The target is a LytR/AlgR family response regulator transcription factor from Lachnospira multipara.

Target sequence: MIKIAILNKKKHMLEKLHNIILEYSFRRNIEIIIDEFIHENELYSIKSNHDLIIKQEDLPNETIYKETVFNIIDEFFQTINDSKKYIILKQGLDQKIIKIKDILFIEAFGKLSLVHVLTENRVIESTELLASLEKRLDNKFCRCHRSCLVNLRHVISYNQTHAILITGTKVDISRRKHKFFEEKYNHLSYKK

Starting binder sequence: MKKKKKEIEINLGKKNGGELIARFDGKEITQNLPPDSLDKLSEKEIKKYIKKFFKKVLKVLKK

In silico complex, binder last:
């Protein structure tokens, strides 16, 4: 869930900025939680976990540029995507930023992809198809089954029918994919 | 109390310019905007500084 904090001493300026971010949310079809702050010390409390903070201090003319705010949020998302260390998963209108190395495996389930995350044994439902996610992930993921992508980082052993992950989970390897899986797994062993 | 680890902070309209700050795992990246940035810079010029900042952030994230 994307959380944006906004800070301005003047409440009416917070309302204007809030409405700009709501418009962004509507136009981009992205759910955003917007938290308003008048005082900086409230913002930096341990309870404030935000992806992006937009502050406006000492504005002489109460100017807010909608295009600038849109650009900031667009650049934030593009930077996260381009890092190839994170992936932004769509869950309906909600978006979640996940470290790619924390993904165990992804399995197709109807029109959804179920993204299994190492920490907390969480499963994130994505509205993106497995094939689309495969293109956005790094080369350490392997399509070991028509309905499964496995993160080779977390494979501790395998045989002719399945791989075992660091959590003990078994992931099927189809007969057709086994040679490809084996070649990719061995290639990962030689990469620096 | 401990601050959140990953955040991007953009401060527009400070009297002497603005600050763009990103904090990741103990690292801090800063890009300053020129003085009077909201009064003198066009939106296009402000976009250039924002893009420059996020290029720095990307470089750190890729490490």

All structures and outcomes below are computer predictions, and none has been checked by experiment.

The first mutant carried p.Ile8Val, in the binder's first strand, and was predicted to impair binding. Like isoleucine, the smaller valine formed backbone hydrogen bonds with target Asp51 and Ile53 and rested against Leu52 and Phe76. Binder Lys14 lost a backbone bond to target Glu57 while other contacts appeared, but nothing at the edited position explained the result. The starting design remained the parent sequence.

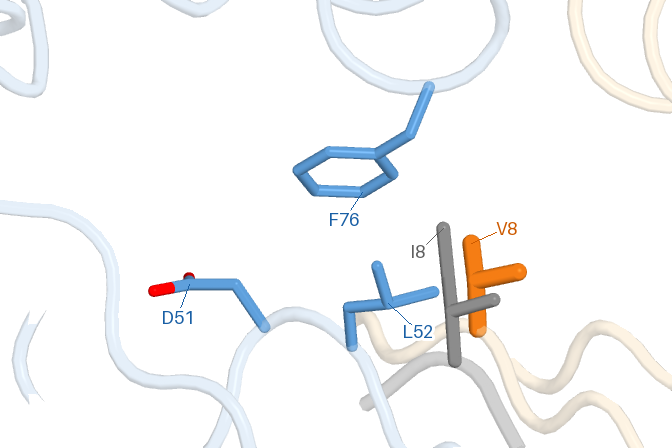
The p.Ile8Val edit near target Asp51, Leu52 and Phe76, with the old side chain in gray, the new one in orange and target residues in blue. The close-ups each come from a single predicted structure, whose polar contacts are dashed; some don't hold up in repeat predictions, and the text doesn't count them.

In the binder's first helix, p.Phe54Leu was predicted to impair binding severely. The phenylalanine had lain against target Glu75, Phe76 and Thr79, and with leucine the binder could no longer be placed reliably. Leucine is also hydrophobic, so the size and flat face of the aromatic ring probably mattered. The edit was dropped.

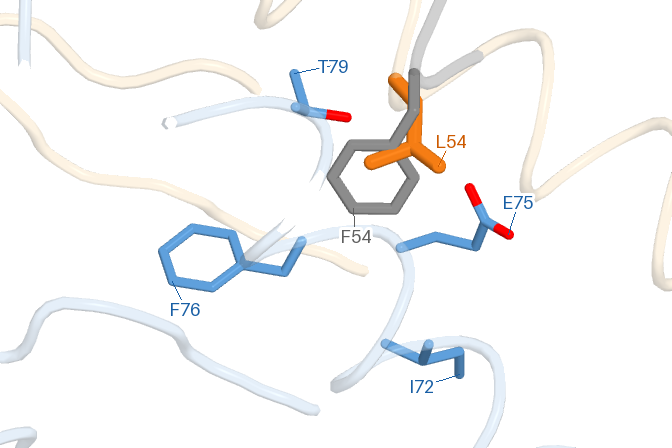
The p.Phe54Leu edit beside target Ile72, Glu75, Phe76 and Thr79.

Next came p.Lys6Phe, in the loop before the first strand, which was predicted to improve binding. The lysine had touched and hydrogen-bonded to target Tyr86, but it also held a positive charge close to target Lys99. Phenylalanine removed that charge and settled against target Phe76, Ile80 and Tyr86. Covering this hydrophobic patch apparently outweighed the lost hydrogen bond, and the mutant became the parent sequence.

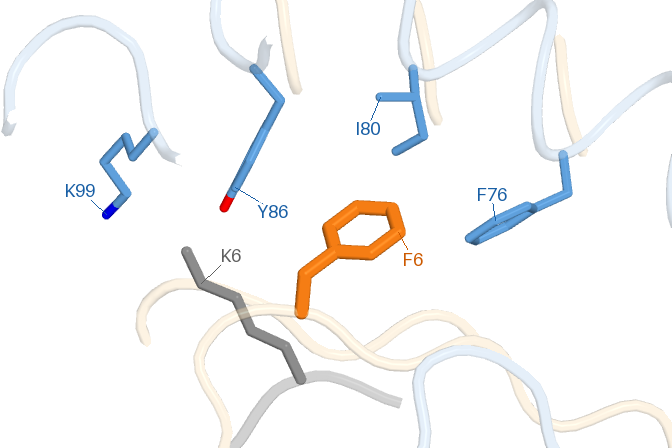
The p.Lys6Phe edit with target Phe76, Ile80, Tyr86 and Lys99.

Together, p.Glu43Lys and p.Lys62Leu, both in the first helix, left predicted binding essentially unchanged. Binder Glu43 had sat near the like-charged target Glu67, and lysine turned that pairing into a salt bridge. However, it gave up a contact with target Ile64 and a hydrogen bond to the backbone of Thr68. Leucine at binder position 62 touched target Ser83, just as lysine had. Gains and losses may have cancelled, and neither edit was kept.

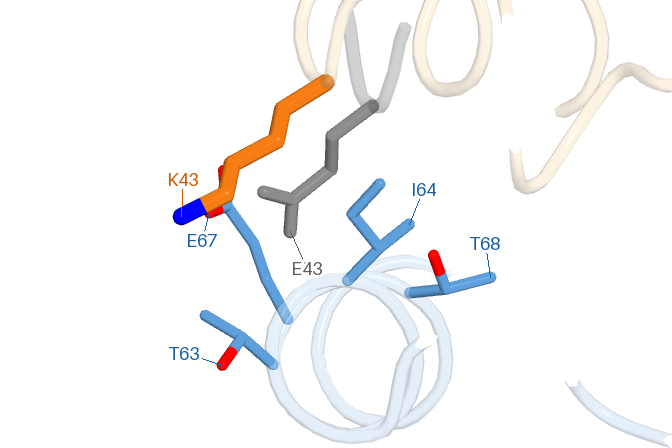
The p.Glu43Lys edit among target Thr63, Ile64, Glu67 and Thr68.

The edit p.Ile8Val was then made again, now alongside binder Phe6, and was predicted to improve binding. Once more, valine kept the backbone bonds to target Asp51 and Ile53 and the contacts with Leu52 and Phe76, so the contacts did not explain the reversal. Binder positions 6 and 8 both touched target Phe76, and perhaps the smaller residue fitted better once a bulky ring shared that surface. Val8 joined the parent sequence.

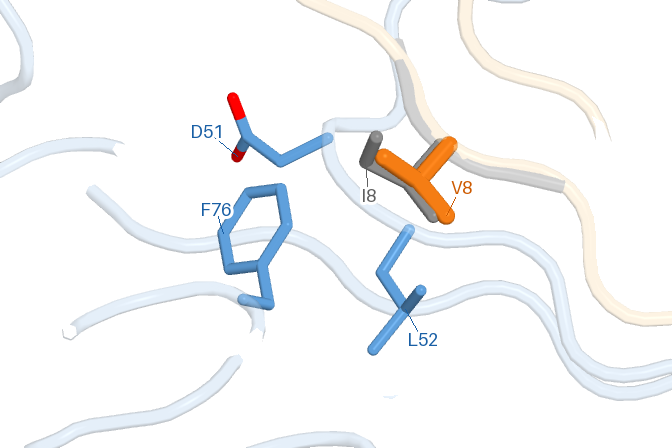
The p.Ile8Val edit next to target Asp51, Leu52 and Phe76.

Near the end of the first helix, p.Leu61Glu was predicted to impair binding. Leucine had leaned on target Ser83 and Tyr86, with its backbone hydrogen-bonded to Lys85. Glutamate still reached all of these and added a hydrogen bond to Ser83. A charged group pays a price for shedding water, and the new bond may not have covered that cost at a site suited to leucine. Leu61 stayed.

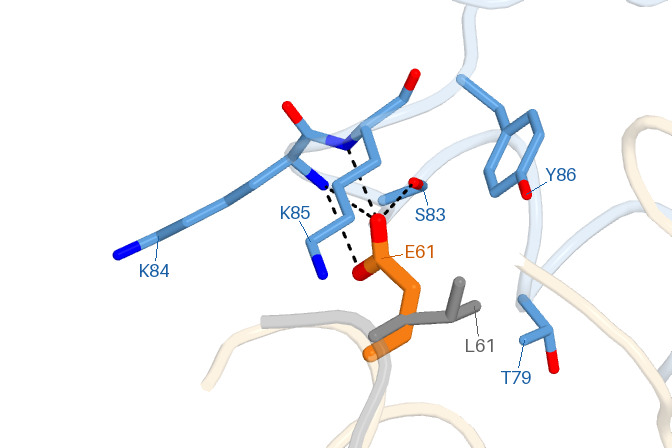
The p.Leu61Glu edit with target Thr79, Ser83, Lys84, Lys85 and Tyr86.

A mutant combining p.Lys47Leu and p.Ile50Asn, in the same helix, was predicted to impair binding sharply. Leucine at binder position 47 kept the lysine's contact with target Asn71 and also reached Glu67. Asparagine at position 50 hydrogen-bonded to target Asn71 but abandoned the isoleucine's contacts with Ile72 and Glu75. Losing nonpolar cover over Ile72 was a plausible cause, although the edits could not be separated. Both were discarded.

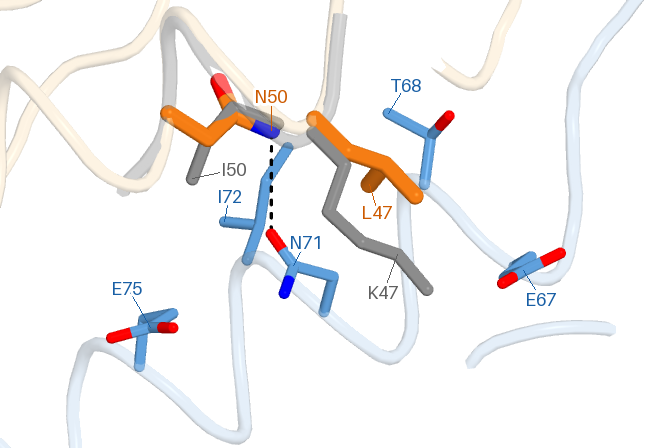
The p.Ile50Asn and p.Lys47Leu edits facing target Glu67, Thr68, Asn71, Ile72 and Glu75.

The pair p.Phe6Lys and p.Ile10Pro was predicted to impair binding greatly. Binder Ile10, in the first strand, had formed backbone hydrogen bonds with target Ile53 and Lys55 and touched Ile72, while Phe6 had covered the hydrophobic patch. Neither replacement held a lasting contact. The binder moved, and its Val8 lost its backbone bonds too. Proline has no backbone NH to donate and fits poorly in a paired strand, which probably compounded the loss of the ring. The parent sequence stood.

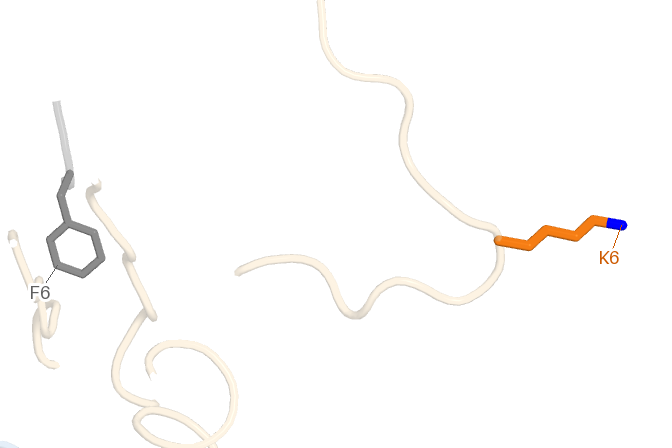
The p.Phe6Lys edit, with the old binder laid onto the new pose and no target residue near enough to draw.

With p.Asp39Ile, in the loop before the first helix, predicted binding hardly moved. Aspartate and isoleucine both touched target Pro60, which suggested that this contact gained little from a hydrophobic side chain. The edit was not adopted.

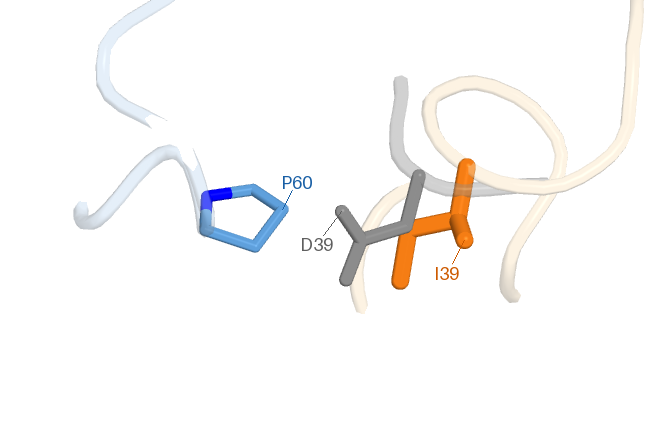
The p.Asp39Ile edit beside target Pro60.

On its own, p.Ile50Arg was predicted to impair binding substantially. Arginine retained the isoleucine's contacts with target Ile72 and Glu75, reached Asn71 and formed a salt bridge with Glu75, while binder Lys47 lost touch with target Asn71. Despite the attractive charge pairing, this result and the earlier asparagine mutant both suggested that position 50 needed a compact, nonpolar side chain. Ile50 was retained.

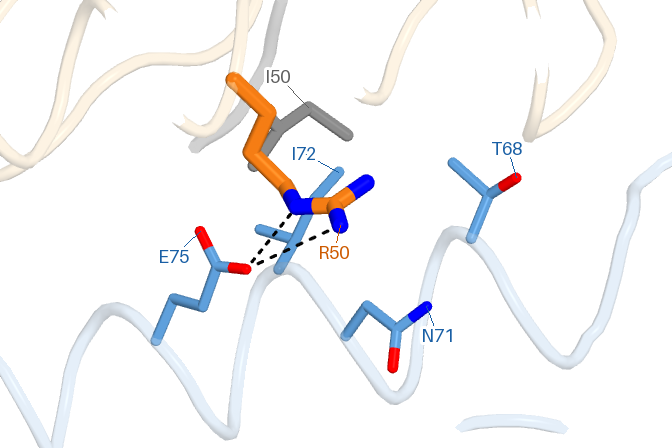
The p.Ile50Arg edit with target Thr68, Asn71, Ile72 and Glu75.

Back in the loop before that helix, p.Leu38Phe made no appreciable difference to predicted binding. Leucine had only grazed target Leu59, whereas phenylalanine lay against both Leu59 and Tyr65. Binder Glu43 meanwhile lost contact with target Glu67. The extra hydrophobic contact brought no evident net benefit, and Leu38 stayed.

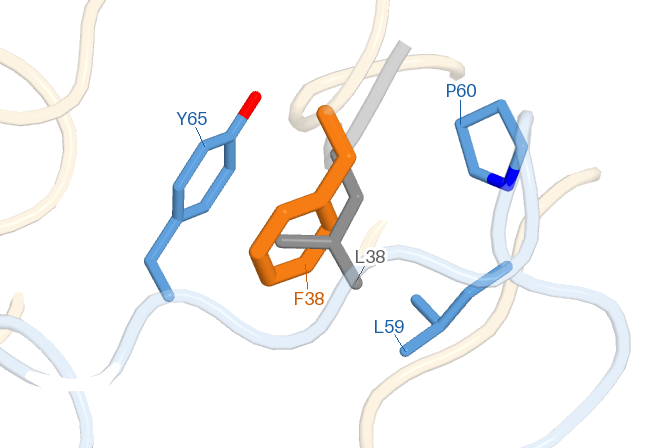
The p.Leu38Phe edit near target Leu59, Pro60 and Tyr65.

Combining p.Lys3Asp and p.Leu12Lys was predicted to leave binding about the same. In the binder's opening loop, Lys3 had had no consistent partner, and aspartate just brushed target Lys99. In the first strand, Leu12 had made backbone bonds with target Lys55 and Glu57, while lysine only skimmed Glu57 and Asp58. The binder also repositioned, with its Phe6 leaving target Ile80 and Tyr86 and forming a backbone bond with Ile53. A different arrangement may have compensated for the losses, but neither edit was carried forward.

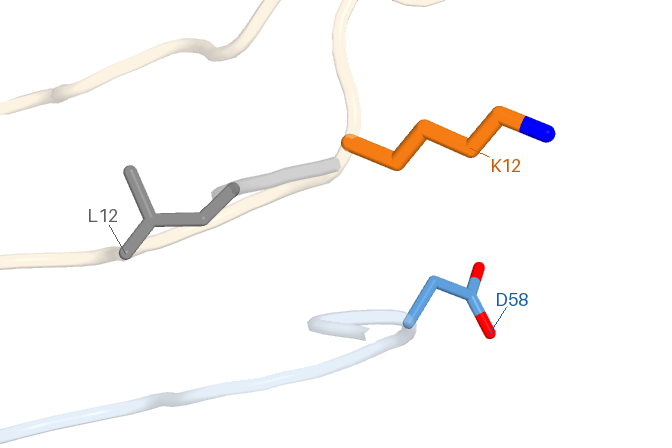
The p.Leu12Lys edit near target Asp58, with the old binder laid onto the new pose.

For p.Phe6Lys with p.Asp39Gly, the prediction was a large impairment of binding. Lysine traded the ring's contacts with target Phe76, Ile80 and Tyr86 for glancing ones with His50, Asp51 and Tyr86, and glycine let go of target Pro60. The binder shifted, and its Leu12 lost a backbone bond to target Glu57. The damage fitted the earlier benefit of Phe6, though a more flexible loop could also have contributed. Both edits were rejected.

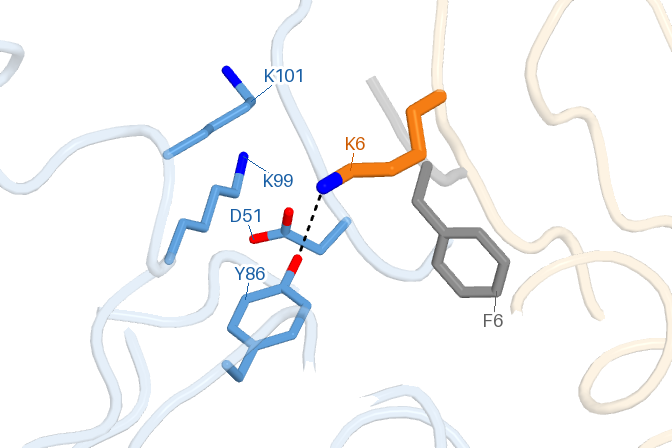
The p.Phe6Lys edit with target Asp51, Tyr86, Lys99 and Lys101, with the old binder laid onto the new pose.

The mutant with p.Val8Ala and p.Leu61Asn was predicted to impair binding heavily. Alanine preserved the strand's backbone bonds at position 8 and still touched target Phe76, but no longer reached Leu52. Asparagine stayed with target Ser83 and Lys85 but lost Tyr86. Each edit removed a hydrophobic contact, so either or both could have been responsible, and neither was kept.

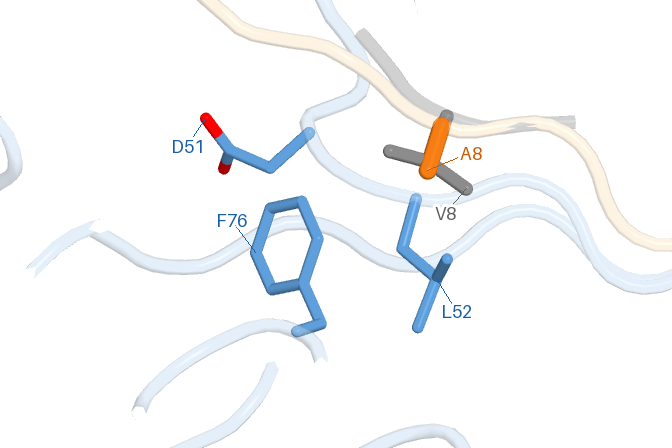
The p.Val8Ala edit beside target Asp51, Leu52 and Phe76.

In the first helix, p.Val57Glu was predicted to impair binding drastically. Valine had made only light contact with target Thr79, yet with glutamate no dependable complex emerged. So slight a contact did not account for the loss. A charge one turn from binder Phe54 may have disturbed the hydrophobic face of the helix or the binder's own fold. Val57 remained.

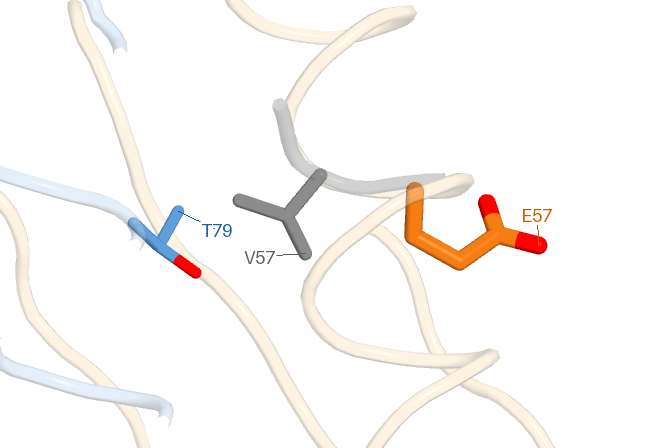
The p.Val57Glu edit near target Thr79, with the mutant laid onto the parent sequence's pose.

Next, p.Phe24Lys and p.Leu61Ala together were predicted to impair binding. Phe24, in the binder's second strand, had grazed target Tyr86, and lysine brought a like charge close to target Lys85. Alanine at position 61 kept only faint contact with target Ser83 and Lys85. Binder Phe6 also slipped off target Phe76 and Tyr86, hinting that these hydrophobic binder residues supported one another. The edits could not be judged individually, and the parent sequence was unchanged.

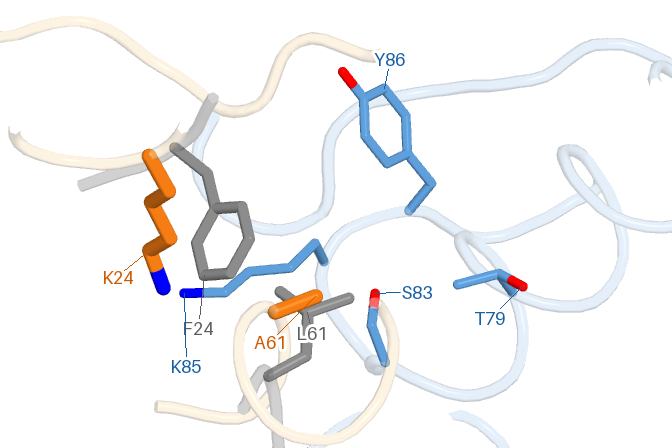
The p.Leu61Ala and p.Phe24Lys edits with target Thr79, Ser83, Lys85 and Tyr86.

Near the binder's N terminus, p.Lys5Ile with p.Glu7Gln was predicted to improve binding. Lys5 had formed a salt bridge with target Asp51 and a hydrogen bond to the backbone of Asn49. Isoleucine instead nestled against target Tyr86, Ile97, Ile98 and Lys99. Glutamine kept the glutamate's contact with target Ile53 and added hydrogen bonds to the backbones of target Lys47 and His50. Binder Lys4 also gained a backbone bond with target Ser48. Both the wider hydrophobic contact and the new hydrogen bonds may have helped, and the double mutant became the parent sequence.

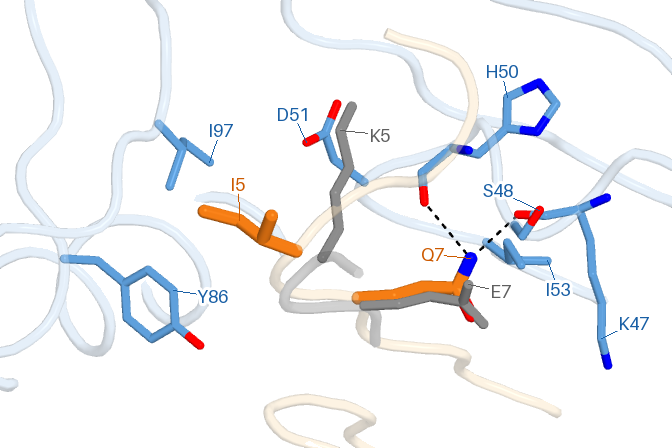
The p.Glu7Gln and p.Lys5Ile edits among target Lys47, Ser48, His50, Asp51, Ile53, Tyr86 and Ile97.

The edit p.Ile5Leu had little effect on predicted binding. Leucine held on to target Tyr86, Ile98 and Lys99 but not Ile97, suggesting that the site accepted either hydrophobic shape. Ile5 was kept.

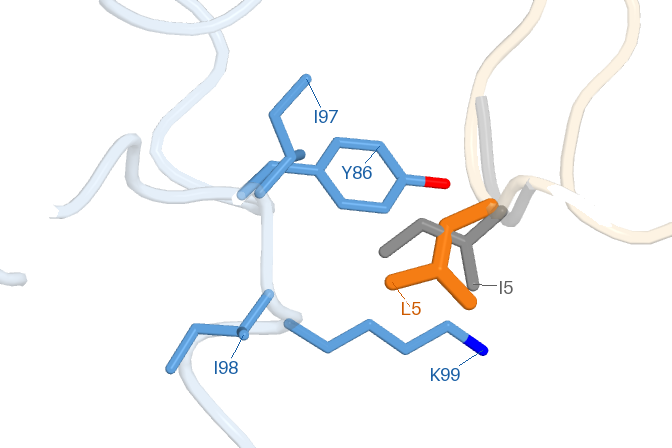
The p.Ile5Leu edit with target Tyr86, Ile97, Ile98 and Lys99.

The best design overall carried p.Lys5Ile, p.Lys6Phe, p.Glu7Gln and p.Ile8Val. Its interface was modelled with confidence, and it was predicted to bind far better than the starting design.

Final binder sequence: MKKKIFQVEINLGKKNGGELIARFDGKEITQNLPPDSLDKLSEKEIKKYIKKFFKKVLKVLKK

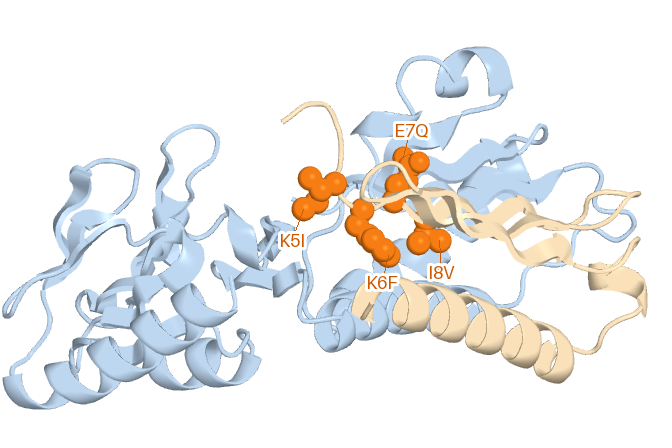
The whole final complex, with the target in pale blue, the binder in pale orange and the side chains that differ from the start as orange spheres.

For this target, the predictions favor a binder strand that pairs through positions 8, 10 and 12 with the target backbone from Asp51 to Glu57. Position 8 suits a branched hydrophobic residue, with valine preferred only once Phe6 is present. Just before the strand, they favor an aromatic ring at position 6 against target Phe76, Ile80 and Tyr86, and isoleucine or leucine at position 5 together with glutamine at position 7.

Along the binder's helix, they favor a nonpolar face: Ile50 against target Ile72, Phe54 against Phe76 and Thr79, Val57 a turn further on, and Leu61 against Ser83 and Tyr86. Binder positions 38, 39, 43 and 62 appear more forgiving, with no gain from the changes tried. The predictions argue against proline in the paired strand, lysine at position 6, shrinking Phe54, and charged or polar residues on that helix face, even when they offer a new hydrogen bond or salt bridge.